Scientist: This site on the 3',5'-cyclic adenosine monophosphate phosphodiesterase CpdA from Burkholderiales mixes greasy leucines and aromatic rings with positively charged side chains, mostly on loops. How does a minibinder cover the one kind while accommodating the other?

The target is: MTLPPVDDLGDNLPDPTWAAIAQAVPDAPCRILHLSDLHLGTESEPVVRALETLVERAQPTLMVVSGDITQRARPGQFRAARQLIERLQARCGAPWLAIAGNHDIALFNLLARAAWPLRGFRNNISRDIEPEYNDAHTRVLGVSTVRRWRHKNGVVSPAQVERVVERLQQAAPGQLRVVVTHQPVHVIRPADHRHLLVGHQQAVRRWAEAGADLVLGGHLHVPYVRALVTAPGGVLPALWAVQAGTALSTRVRRAQPNSVNLILYRPAGLHGQDGHVQPASVVVQQWDYERADYAPNRSEGPAGNSAAWEPGAGWFVRRAQTDLLPPAELALAEGDRVVLPHPAP

The starting binder, our first baseline, is: MRLRFATLQRFFRENPEAREYFIDAMRDYFEEVAEEMELSGSELKMSFEEFKDLVENPETEGKSYSFDQMSSMLGLTSPEYLQDLRDLMEFT

Here is the predicted structure of the unmutated complex.
């Protein structure tokens, strides 16, 4: 049964969005909205409106954008992206950080690409192309993986790998340690091996040794969560790859609708009257856009109110959830037929 | 505004990595555009290999084409693709 949005409900019904969050990790002090591959210039307005509603309902504590903010790195596209991010921020009050993707460097203006490849990103989104965020519960490190003379492939240099190691080692006990790349460090299809971040093997090994918990990425427009390697010294027993789909672009792939991730973290702590320490809880939720369009094998739409629907209207629903700290076992997820265990070729 | 092959050819001679980037990006672009145009009942009038030869041929170094000439030679009509052509032409 599908419930309507909260602002259409009386006081007697729980918000289905908040209920999905609260059920997964009650009272999570860290709720990271992971967006990627916005491709401003190709945005879908109904999906943008649905995303604004999701942000209003989910109240993320941090927003992270893992690249490809624009379709063609045009100034107007960067400005539209900044305005969108600020509208999302207005609904939740959360800080945000973003890295560039390969679409954020001019495709065919070769002079701009040669001389100032990230000028539009720096002028409109973030002057710091490798931003960092820290609070009591979270340390997030952006890595600039795009290069002036690479079309789609990204690179992480040995110097970048080691700088991230140094920053990870500065994390306080109980901080979730998150690294952000645009191109993936792990792929789940052999055909996607050409999209792997150059340098991913050393990066995954060194970051796991330094206690990283998550690597967030995008680029492929397909969401997935996969365990990589054991992560000594982190919050999680393994380092995990978390990939996002395209948050709001019409350029969807392989029948994967627009998608964002919500990462929920509660540190270890005392609960109840007996003083027992509760383990940390980390959950990744995949939220997919669902249209209200009629389909023969679907029962859909807000309950009975067809007059509220516009062409292309819909909302984000929780499609999948991965519990990264299963209570009974500390092992790689069995459903992860890991194509490339760390270290992989 | 004109696409000037001398500018591109000199740039590529001075910047071999830029040439490799351009070939890779343009090949991918032509494949994407050709597929999208075919779905709408249109077709590109020039293949990627024909365009590459036009751009890199020493005999074309002294030639240039206006925006209208180039869009007609390629068969481009979509505003999105025409803006991409303008981006390239502003370089030259």

Colleague: Binder helices 1, 2 and 5 face the site. All structures and effects here are computed, with designs judged by a predicted interface score and nothing confirmed by experiment.

Scientist: Take the binder replacements D24S and M26A in helix 2, where D24 rests against the target's H151 and M26 against its F108.

Colleague: This design is predicted to bind better and becomes the baseline. Both smaller residues only graze their partners, while binder F22 gains contact with F108. Trimming may let the helix settle differently, though neither replacement can be credited alone.

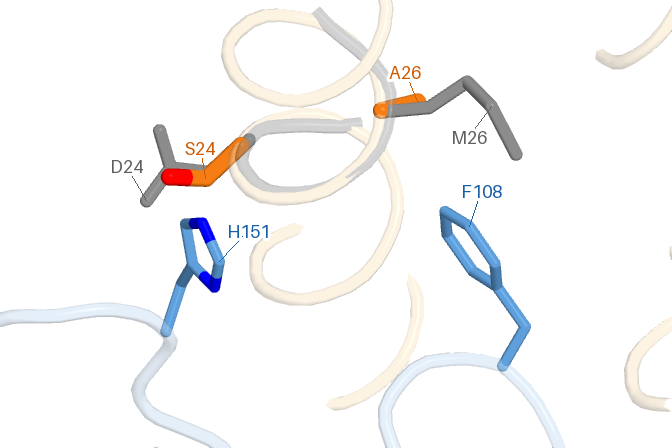
D24S and M26A beside target F108 and H151, with old side chains gray, new ones orange and target residues blue. Each close-up shows one of several predicted models, with close polar atoms joined by dashes; the description keeps to bonds found in a majority of the models.

Scientist: What about F22Y, E36V and D84A? F22 lies against target F108 and L110, E36 brushes R251, and D84, in helix 5, touches F108 and forms salt bridges with R72 and R74.

Colleague: That is far inferior by the score. Y22 and V36 hold no steady contact, and A84 keeps only F108. Losing two salt bridges and adding a hydroxyl beside a greasy patch are both plausible causes.

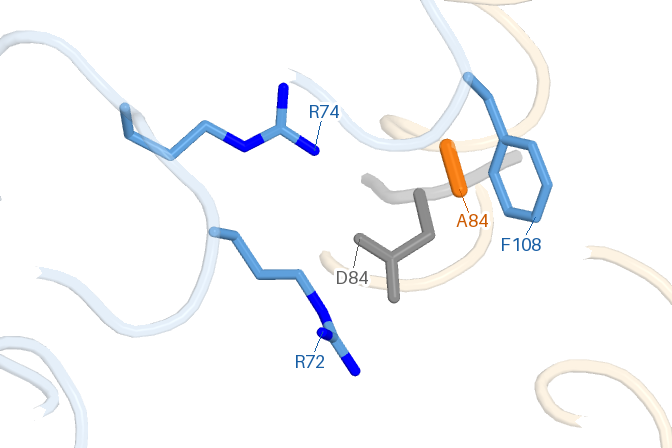
D84A with target R72, R74 and F108.

Scientist: And K63L with Q83E? K63 is in a loop off the interface, and Q83 leans on the target's R74.

Colleague: The score is about level, so the baseline stays. E83 adds a salt bridge to R74, while binder E32 loses its own to R251. R74 already has two acidic partners, so a third may add little.

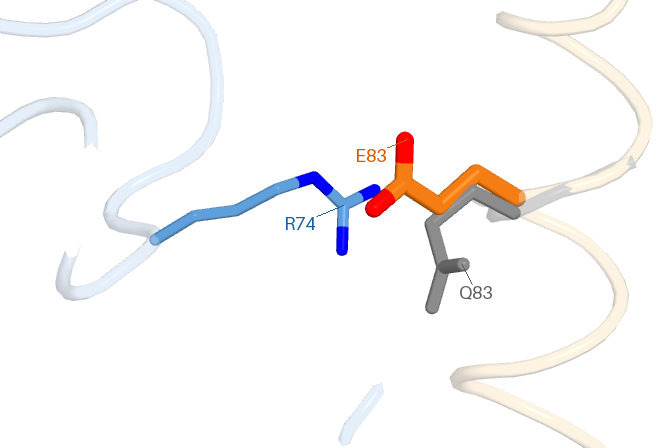
Q83E with target R74.

Scientist: Consider Y21W, A25Y and Y29A in helix 2. Y21 hydrogen-bonds to the target's R113 and L107 backbone, and nestles among L110, R113, W149, R150 and H151. A25 touches H151, and Y29 touches L107 and F108.

Colleague: It is predicted to bind far worse. W21 contacts only W149, Y25 takes over most of the old tyrosine's interactions, and A29 keeps its neighbors. The binder shifts, and its F11 and F12 lose their hydrophobic contacts. Supplying the tyrosine one turn later apparently pulls helix 1 off the target.

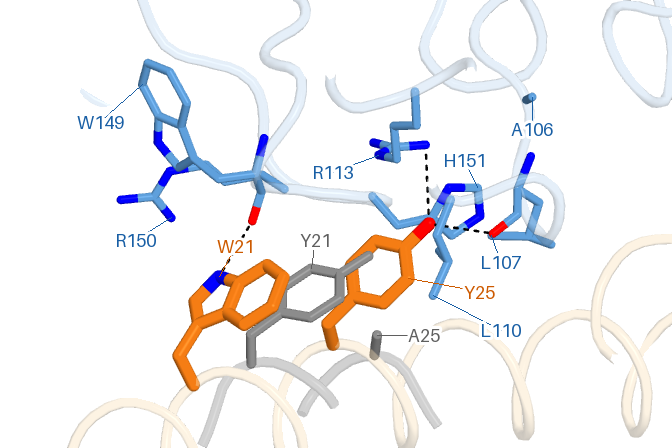
Y21W and A25Y, with the old binder laid onto the new pose, near target L107, L110, R113, W149, R150 and H151.

Scientist: How about S42T and S78D? Both serines sit in binder loops, without steady target contact.

Colleague: The prediction hardly moves. Neither new residue engages the target, although binder D87 picks up a contact with N109.

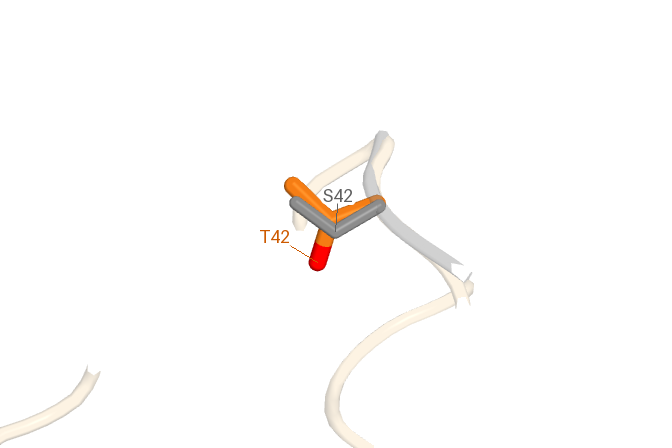
S42T, with no target residue close enough to draw.

Scientist: Suppose S42T comes with L76I, at another loop position off the interface?

Colleague: It roughly ties the baseline. These conservative replacements make no lasting contact, which probably explains it.

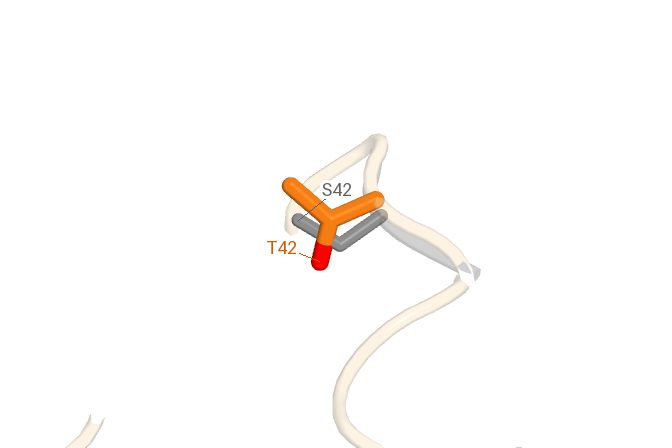
S42T, with no target residue in range.

Scientist: And K45R in a loop with D68S in helix 4? Neither original residue engages the target.

Colleague: Predicted binding is essentially unchanged. R45 and S68 stay off the interface too, so removing that acid seems immaterial.

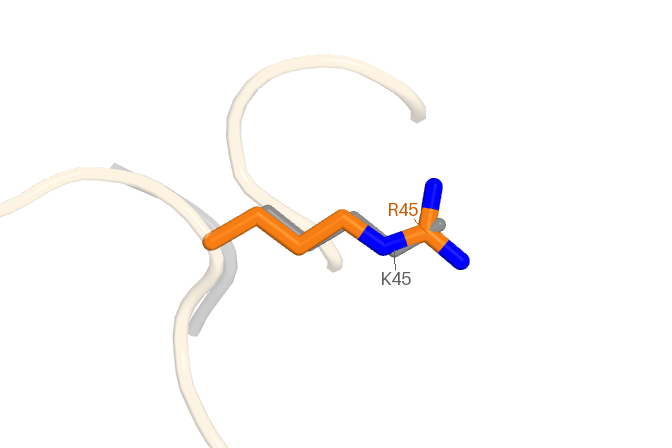
K45R, with no target residue nearby.

Scientist: What happens with S24R and E32M? S24 skims the target's H151, and E32 has a salt bridge to R251.

Colleague: The score is comparable, and neither is kept. R24 still only skims H151, and M32 gives up the bridge for a faint touch on R72. That ion pair looks dispensable, perhaps because water competes for exposed charges.

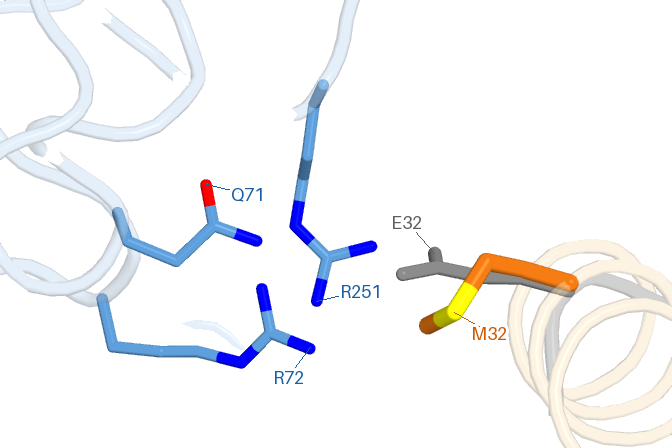
E32M with target Q71, R72 and R251.

Scientist: Take A6G in helix 1 with E90A and F91L in helix 5. A6 has no steady contact, E90 grazes the target's N109, and F91 covers L110 and L111.

Colleague: This design is superior by the score, and all three replacements enter the baseline. G6 stays off the target, A90 still grazes N109, and L91 retains only L110. Leucine may fit more comfortably there, but the contacts don't explain the gain or show which replacement produces it.

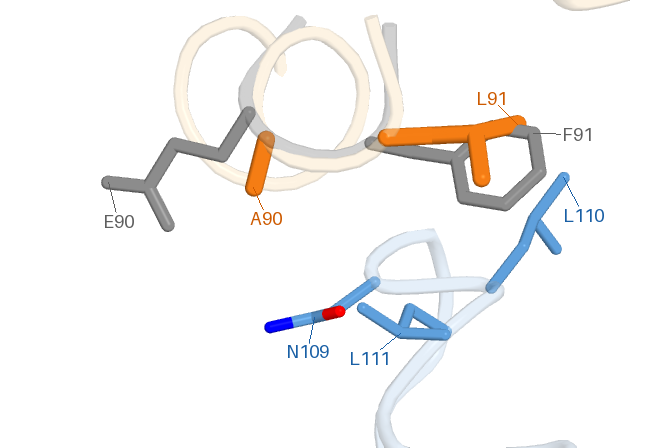
F91L and E90A with target N109, L110 and L111.

Scientist: What of Y21T and E80D? Y21 has its hydrogen bonds to target L107 and R113 and its broad packing, while E80, in helix 5, just reaches R74.

Colleague: Binding is predicted to be far worse. T21 touches W149, R150 and H151 and hydrogen-bonds to the W149 backbone, but loses L107, L110 and R113. D80 still brushes R74. Threonine is probably too short to span the site as tyrosine does.

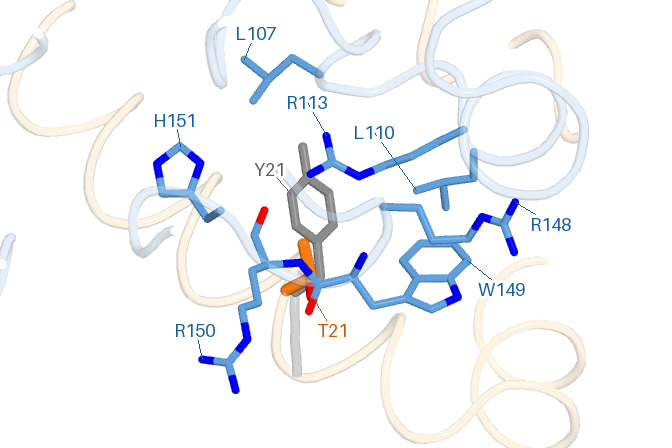
Y21T among target L107, L110, R113, W149, R150 and H151.

Scientist: And E36D in helix 2 with K52L in helix 3? In this baseline neither position has a steady target contact.

Colleague: There is no real difference by the score. Both stay off the target, and binder F22 loses its contact with L110 at no evident cost.

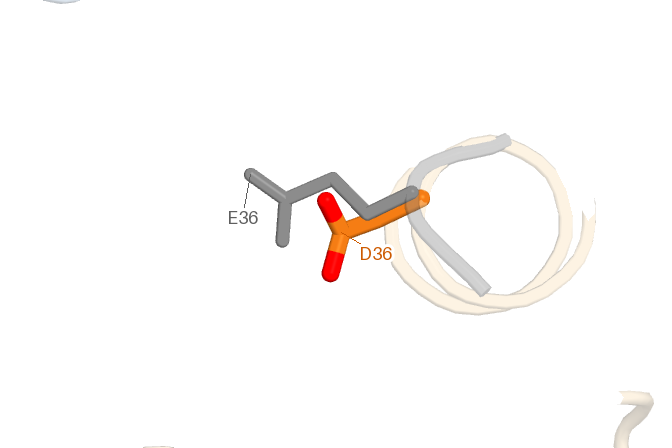
E36D, with no target residue close enough to show.

Scientist: How do N57S, D68S and E80D fare? Loop residue N57 and D68 are off the interface, and E80 grazes the target's R74.

Colleague: They match the baseline, more or less. None of the new residues holds a contact. E80D looks harmless here, which points to Y21T as the cause of the earlier drop.

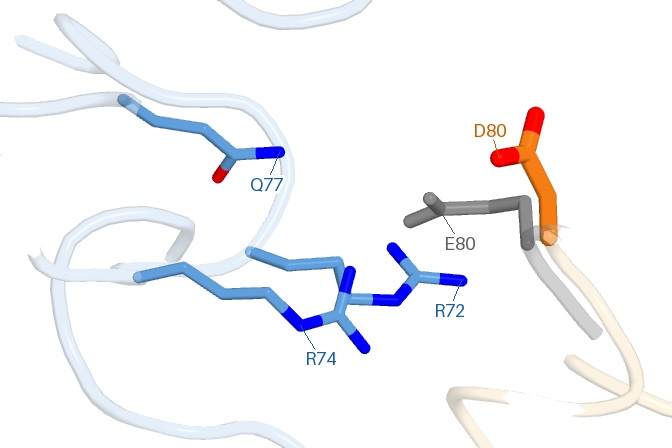
E80D near target R72, R74 and Q77.

Scientist: What about E36D, K45R and, in helix 4, F67L? None of the old residues touches the target steadily.

Colleague: The design scores much the same. Of the three, only D36 reaches the target, brushing R251. Binder L88 gains F108 while F22 loses L110, changes that may offset each other.

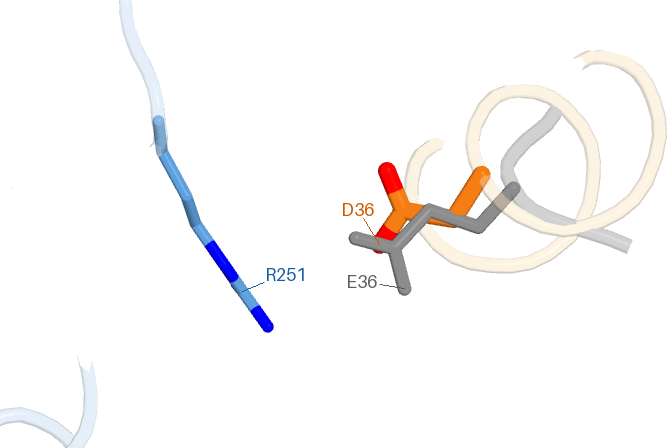
E36D with target R251.

Scientist: And F11I with E32Q? F11, in helix 1, sits against the target's L110 and W149, and E32 pairs with R251.

Colleague: That is inferior by the score, so the baseline holds. I11 loses both contacts, and Q32 only grazes R251. Since the design with E32M loses that bridge without penalty, the missing phenyl ring is the likelier cause.

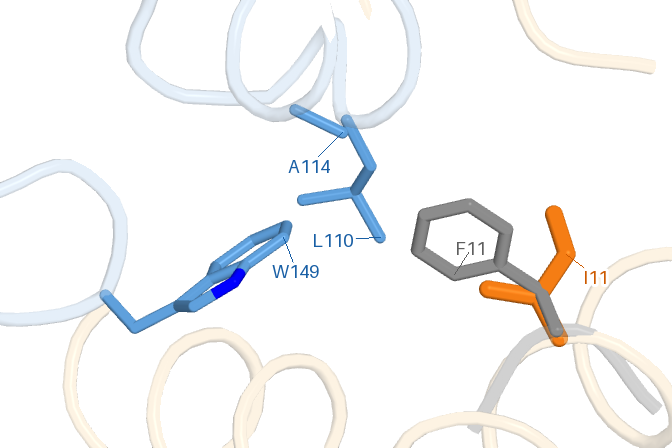
F11I with target L110, A114 and W149.

Scientist: So which design is best overall?

Colleague: The one carrying A6G, D24S, M26A, E90A and F91L. It is predicted to bind better than the start, with a confidently modelled interface.

Its sequence is: MRLRFGTLQRFFRENPEAREYFISAARDYFEEVAEEMELSGSELKMSFEEFKDLVENPETEGKSYSFDQMSSMLGLTSPEYLQDLRDLMALT

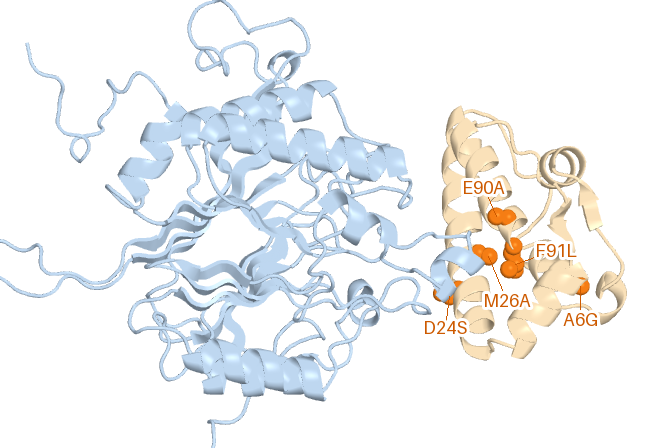
The final complex, target pale blue and binder pale orange, with side chains that differ from the start as orange spheres.

Scientist: What does this target want from a binder?

Colleague: The predictions favor tyrosine at binder position 21, long enough to span the site and hydrogen-bond to target L107 and R113. Around it they favor hydrophobic cover for the target's F108, L110 and W149, supplied by F11, F12, F22, Y29 and L91. Binder acids meet the positive charges, with D84 and D87 at R74, D84 also at R72, and D28 at K152, while the acid at 32 appears optional. Small residues are accommodated at 24 and 26, and replacements in the binder's loops make little difference.

The predictions disfavor shortening or relocating the tyrosine, giving up the ring at 11, and combining a hydroxyl at 22 with loss of the acid at 84, though each warning comes from designs with several replacements.